Target, the acyl-coenzyme A thioesterase PaaI from unclassified Lentisphaerota: MPVDYEAKKAFLNENDTFAKANGIRLEVLREGYAEAVLEANENSLNGLRTIQGGAIFTVADFAFAGGANSWGEKCIAMSAGIAFVRPGTGKVLRAVAKAVNKGRRSCLFDVEVFDEQTKLVAKVSFTGFFYEK

Starting binder, a nanobody of 119 residues: QVKLQESGGGLVQPGESLTLSCAVSVRLSDLSITGWYRQAPGKQREMVASIYLGGITAYLDSVKGRFTVSRDNTKNTVKLQMNSLKPEDTAIYYCNAVRYTEYSRDHYWGQGTQVTVSS

In silico complex, binder last:
């Protein structure tokens, strides 16, 4: 069966209650590719009133989850490395996730996070693991 | 190859309103972000208002509450309603679109439309 990316996007947006509670949703999903958006609120901010590093990671992680689950195989994050390039001083972040490699049991993704002025805020590398029955 | 064409600029008095419109040559659903930037003489281009694919909007603080960005997906147009205009709003206003893909981060710009608020 071909993957219904609109249905999978809707499922992820409705059922990841942590992402939903933090103003994070997928906007684009296709094979090995996803875009997620974070709309910041008071719960997203650190004590300096910039977007908390964990929120930045979470929007990247949600984009990864979309892209990594785009092949119809269940995938979880195995490792991630994040570099924070610029403070999140705006109100909207967009995470853009793309597959670098897809193997039988694993995948590698690059995720870039941009603010509303399209400046790079963070880069994240993810490895994912496909688990089977 | 996204083409953007602005309209609606002009000369107005302080406190008046203008509506800018941008005709977009592709479906708005193909674009990650659409919106408006402006550039006053001697200043850097700055984001004024943006609307994301899912409907989230972002505004420059000095225009928040006075300007409203909106879109019509059936006409492929993006609009900026500018109310309570001030002399400091005088600038060339540019329609902008951003398309993210696996391979590129594409930015598209219109030619610009002049808005002048006389004192």
């Amino acid at each position: 069966m071909p993957v219904d990316y609109e249905a999978k996007k809707a499922f992820l947006n409705e059922n990841d209650t942590f992402a939903k509670a933090n103003g994070i949703r997928l906007e684009v999903l296709r094979e090995g590719y996803a875009e997620a958006v974070l709309e910041a609120n008071e719960n997203s901010l650190n004590g300096l009133r910039t977007i908390q590093g964990g929120a930045i990671f979470t929007v990247a992680d949600f984009a990864f989850a979309g892209g990594a689950n785009s092949w119809g195989e269940k995938c979880i994050a195995m490792s991630a490395g994040i570099a924070f390039v610029r403070p999140g001083t705006g109100k909207v972040l967009r995470a853009v996730a793309k597959a670098v490699n897809k193997g039988r049991r694993s995948c590698l993704f690059d995720v870039e996070v941009f603010d509303e002025q399209t400046k790079l805020v963070a880069k994240v590398s993810f490895t994912g693991f496909f688990y089977e029955k | 190859q996204v083409k953007l064409q602005e309209s609606g600029g002009g000369l107005v008095q302080p406190g008046e309103s203008l509506t800018l419109s941008c005709a977009v040559s592709v479906r708005l659903s193909d674009l990650s972000i659409t919106g408006w930037y402006r550039q006053a003489p001697g200043k850097q281009r700055e984001m004024v208002a943006s609307i994301y694919l899912g409907g989230i909007t972002a505004y420059l603080d000095s225009v928040k509450g006075r300007f409203t960005v909106s879109r019509d997906n059936t006409k492929n147009t993006v609009k900026l309603q500018m109310n309570s205009l001030k002399p400091e709003d005088t600038a060339i206003y540019y329609c902008n679109a951003v398309r993210y893909t696996e391979y590129s981060r594409d930015h598209y710009w219109g030619q610009g439309t002049q808005v002048t608020v006389s004192s």

The site is a set of target strands and neighbouring loops. Its hydrophobic and aromatic residues, including Tyr33, Val92, Val96 and Phe114, lie among charged ones such as Glu27, Arg30, Glu35, Arg94, Lys98 and Glu116. The nanobody meets this surface with its three binding loops, CDR1 to CDR3, and part of its framework. Numbering runs sequentially along each chain and follows no antibody scheme.

All structures and binding changes here are computed from predicted interfaces, not measured. Each design is compared with the baseline, the best sequence up to that point.

## Design 1: Y52M and Y100F

Together, Y52M in CDR2 and Y100F in CDR3 improve predicted affinity for the target. Met52 keeps the tyrosine's packing against target Val92 and Glu116 but gives up Arg94. Phe100, which lacks only the hydroxyl, still rests on target Glu35, Arg94, Val96 and Phe114, although a backbone hydrogen bond to Tyr33 drops out.

Elsewhere, binder Ser32 and Thr101 gain backbone hydrogen bonds to target Arg94 and Lys98, respectively, and binder Met47 reaches target Gln117. This comparison cannot divide the credit between the mutations. Both enter the baseline.

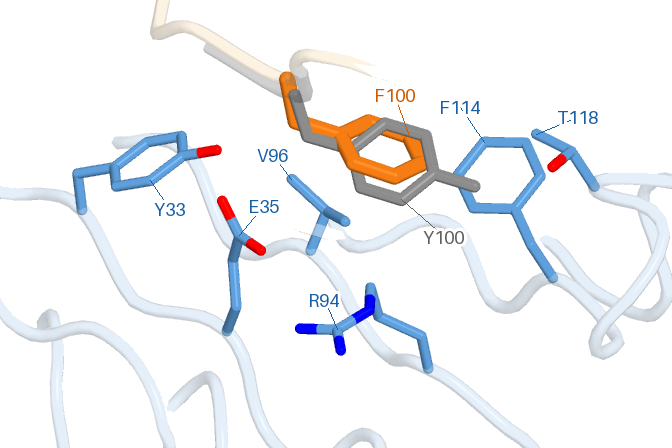
Y100F, with the old side chain in gray, the new one in orange, and target Tyr33, Glu35, Arg94, Val96, Phe114 and Thr118 in blue. These views use one predicted model apiece and draw its polar contacts as dashes; a bond that most other predictions lack is treated as absent in the text.

## Design 2: A58W

Relative to the baseline, A58W greatly weakens the modelled association. Ala58 in CDR2 sits against target Glu116, and with tryptophan there the nanobody cannot be placed reliably. A likely reason is that a space suited to a methyl group cannot take an indole ring. Ala58 stays.

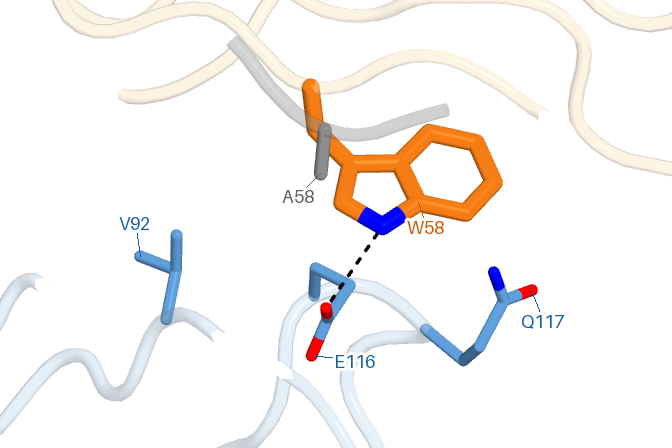
A58W beside target Val92, Glu116 and Gln117.

## Design 3: T101S

Once T101S is in the sequence, affinity is expected to be about the same. This CDR3 position keeps its backbone hydrogen bond to target Lys98 and adds one to Tyr33, while binder Phe100 picks up target Thr118. The threonine methyl appears dispensable, and the added contacts bring no clear benefit. The baseline keeps Thr101.

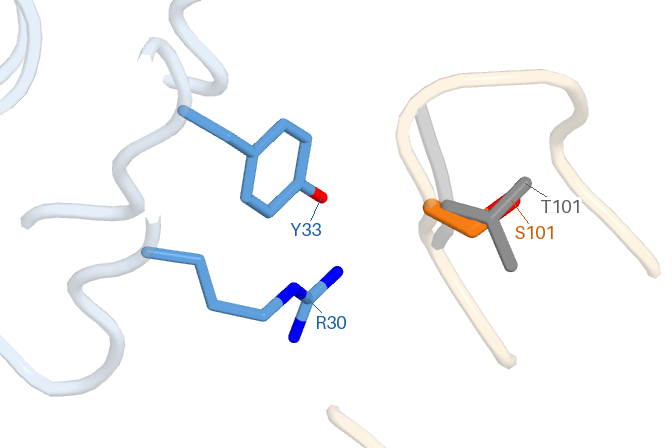
T101S with target Arg30 and Tyr33.

## Design 4: F100N

The F100N variant performs far worse than the baseline in the prediction. Where the ring lies across target Glu35, Arg94, Val96 and Phe114, asparagine only grazes the surface. Binder Ser32 also loses its backbone bond to target Arg94, and new contacts from binder Tyr37 and Ile56 do not compensate. A small polar amide probably cannot replace a broad nonpolar face on this patch, so Phe100 remains.

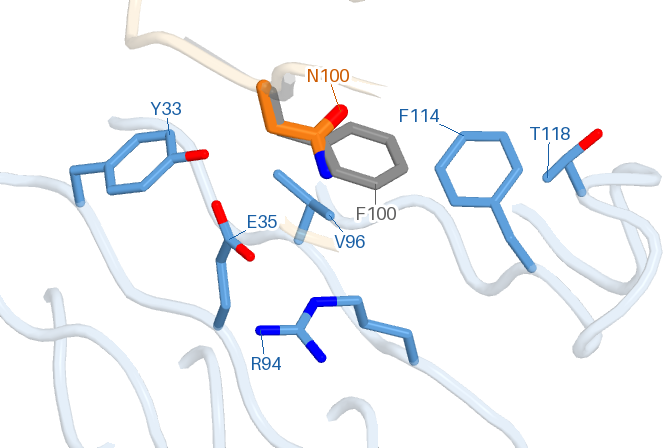
F100N among target Tyr33, Glu35, Arg94, Val96, Phe114 and Thr118.

## Design 5: S104L

For S104L, computed binding is sharply down. Ser104 in CDR3 only brushes target Lys98, yet the leucine variant yields no trustworthy bound structure. The contacts do not explain this, though the loop may need a small or polar residue to hold its shape. The mutation is dropped.

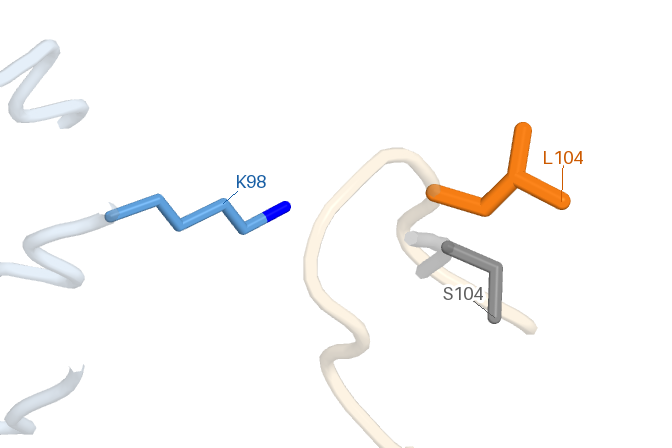
S104L near target Lys98.

## Design 6: T101Q

Under T101Q, interaction with the target is predicted to be strongly disfavoured. The backbone bond to target Lys98 survives, but the neighbouring binder residue, Glu102, loses its salt bridge to target Arg30 and its packing against Tyr33. Since serine is tolerated at position 101, the longer glutamine plausibly shifts the loop and pulls Glu102 away. Thr101 is retained.

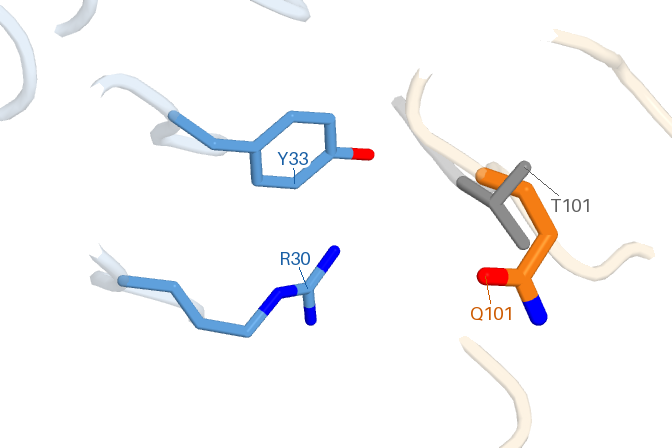
T101Q with target Arg30 and Tyr33.

## Design 7: L53S

L53S severely weakens predicted affinity. Leu53 in CDR2 leans on target Glu27, and serine leaves the model without a dependable binding arrangement. Leucine may cover the nonpolar stem of the glutamate or support the shape of CDR2, and serine would do either poorly. Leu53 stays.

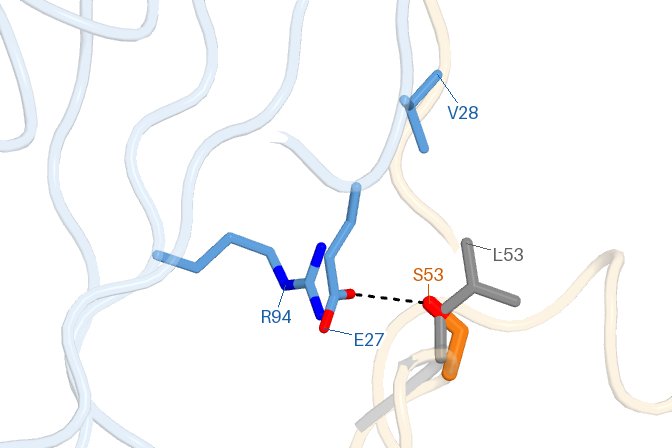
L53S beside target Glu27, Val28 and Arg94.

## Design 8: H107N

Compared with the baseline, H107N strengthens the modelled association. His107 in CDR3 rests against target Thr118, whereas asparagine makes no lasting target contact. Over in CDR2, binder Ile56 gains packing with target Arg25. Removing the ring may let the nanobody settle more comfortably, though the contacts leave the cause uncertain. H107N joins the baseline.

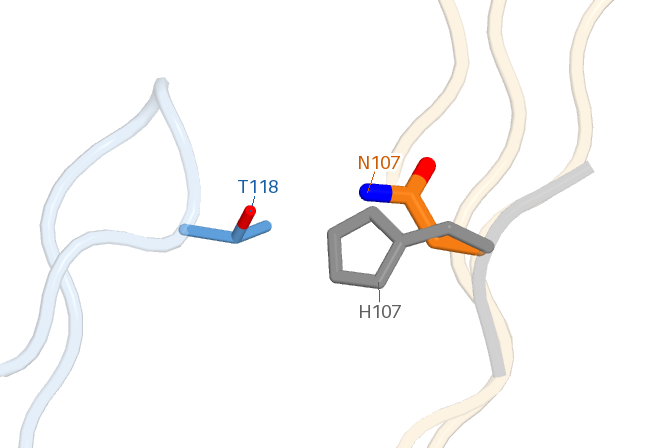
H107N near target Thr118.

## Design 9: M52V and A58S

With M52V and A58S in place, expected affinity is essentially unchanged. Val52 touches target Glu27 instead of Val92 and Glu116, while Ser58 replaces packing against target Glu116 with a hydrogen bond. Binder Gly54 and Ile56 lose their contacts with target Arg25. The mutations could each be neutral or could offset one another. Neither is carried forward.

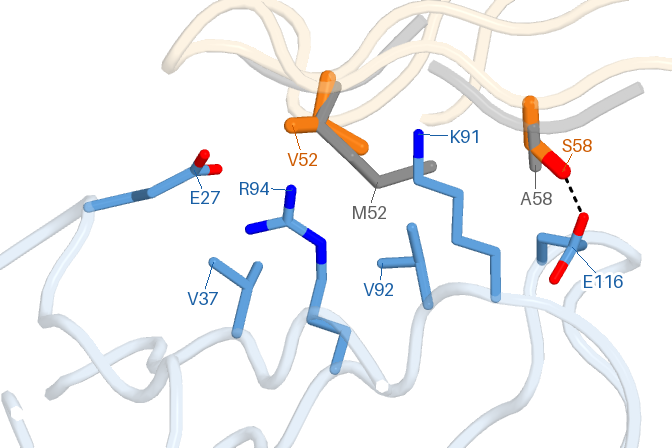
M52V and A58S with target Glu27, Val37, Lys91, Val92, Arg94 and Glu116.

## Design 10: E102I

Against the target, the E102I variant is predicted to fare far worse than the baseline. Isoleucine preserves this CDR3 position's contact with target Tyr33 but has no charge to pair with Arg30. The CDR2 contacts with target Arg25 also go, but Design 9 loses those without a net penalty, which points to the salt bridge as the costly loss. Glu102 is kept.

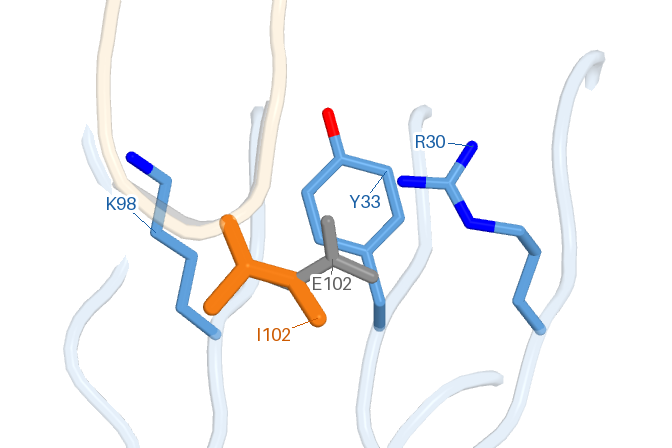
E102I among target Arg30, Tyr33 and Lys98.

## Design 11: T101P and R105I

For the CDR3 pair T101P and R105I, computed binding falls steeply. Pro101 keeps the backbone bond to target Lys98. Ile105 still lies against target Phe114 and Thr118 but lacks arginine's hydrogen bond to the Thr118 backbone.

Binder Glu102 gains a backbone bond to target Lys98 while again letting go of Arg30 and Tyr33. Proline's rigid ring could be redirecting the loop, although the two mutations are not tested separately. Both are discarded.

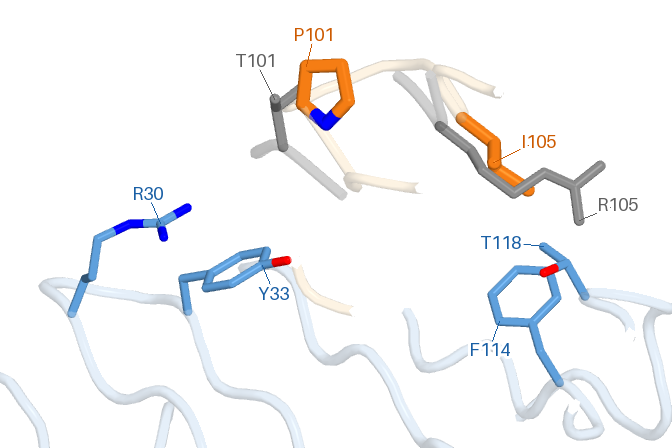
T101P and R105I with target Arg30, Tyr33, Phe114 and Thr118.

## Design 12: M52Y

Under M52Y, the modelled interaction is heavily disfavoured. Restoring the starting tyrosine keeps target Val92 and Glu116 in contact and regains Arg94, so lost contacts are not the explanation. This reversal isolates one mutation from Design 1 and shows that Met52 matters in the present baseline, where it remains. With valine also tolerated alongside Ser58, the position seems to suit an aliphatic side chain better than a bulky phenol.

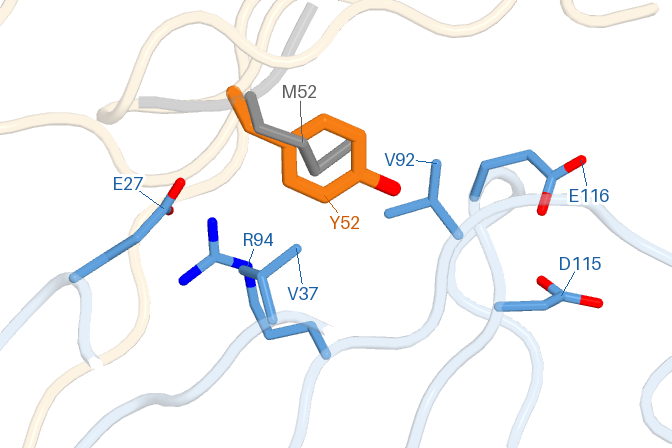
M52Y among target Glu27, Val37, Val92, Arg94, Asp115 and Glu116.

## Design 13: S50N

S50N leaves predicted affinity roughly as it is. Ser50 in CDR2 scarcely reaches target Glu116, and the longer asparagine forms a hydrogen bond to that residue's backbone. Meanwhile, binder Gly54 and Ile56 lose target Arg25. A new hydrogen bond often yields little because both partners must first give up water, which may apply here. The baseline keeps Ser50.

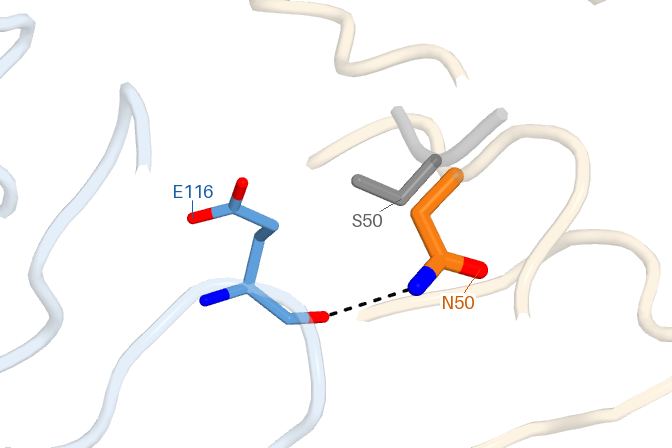
S50N beside target Glu116.

## Design 14: R105T

Relative to the baseline, R105T strengthens the predicted association. Arg105 contacts target Phe114 and Thr118 and bonds to the latter's backbone, whereas threonine only skims Phe114.

The gains appear elsewhere: binder Ile33 meets target Arg94, binder Ile56 meets target Val92, and binder Ser50 bonds to the backbone of target Glu116. Binder Ser32 loses its backbone bond to target Arg94. The shorter side chain may allow CDR1 and CDR2 to seat better. Isoleucine is also shorter, but its effect in Design 11 is entangled with the proline's. R105T enters the baseline.

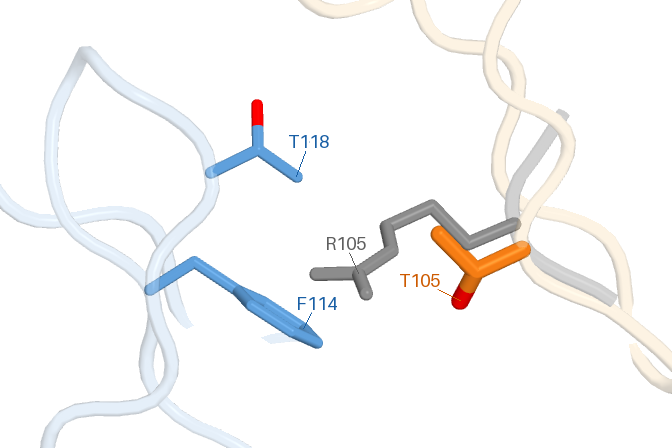
R105T with target Phe114 and Thr118.

## Design 15: G54N

Once G54N is introduced, expected affinity is far lower. Gly54 in CDR2 makes a backbone hydrogen bond to target Glu27, and no convincing complex emerges with asparagine. The loop may depend on glycine's backbone freedom or simply lack room for a side chain. Gly54 stays.

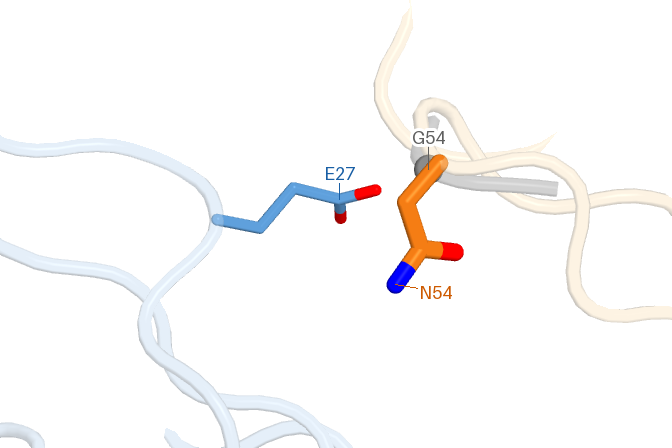
G54N near target Glu27.

## The final sequence and what the target favours

The best design overall is Design 14, which carries Y52M, Y100F, R105T and H107N and is predicted to bind far better than the start, with a confidently modelled interface.

Final sequence: QVKLQESGGGLVQPGESLTLSCAVSVRLSDLSITGWYRQAPGKQREMVASIMLGGITAYLDSVKGRFTVSRDNTKNTVKLQMNSLKPEDTAIYYCNAVRFTEYSTDNYWGQGTQVTVSS

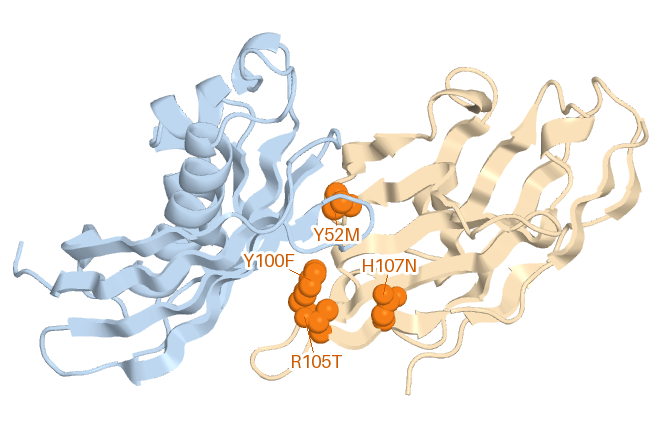
The final complex, with the target in pale blue, the binder in pale orange and the side chains that differ from the start as orange spheres.

In CDR3, the predictions favour a nonpolar aromatic ring at position 100 over target Val96 and Phe114, a small residue such as threonine or serine at 101, and an acidic side chain at 102 paired with target Arg30. Every modelled complex that loses this salt bridge fares much worse. At 105 and 107 they favour smaller, neutral polar residues, even at the cost of direct contact.

In CDR2, they favour methionine over tyrosine at 52 against target Val92 and Glu116, with leucine at 53, glycine at 54 and a small residue at 58. Binder Ser32, Met47, Ile56 and Asp61 also contact the target, though their preferences are untested.

The changes to avoid are added bulk at binder positions 54, 58, 101 or 104, small polar replacements at 53 or 100, and loss of the charge at 102.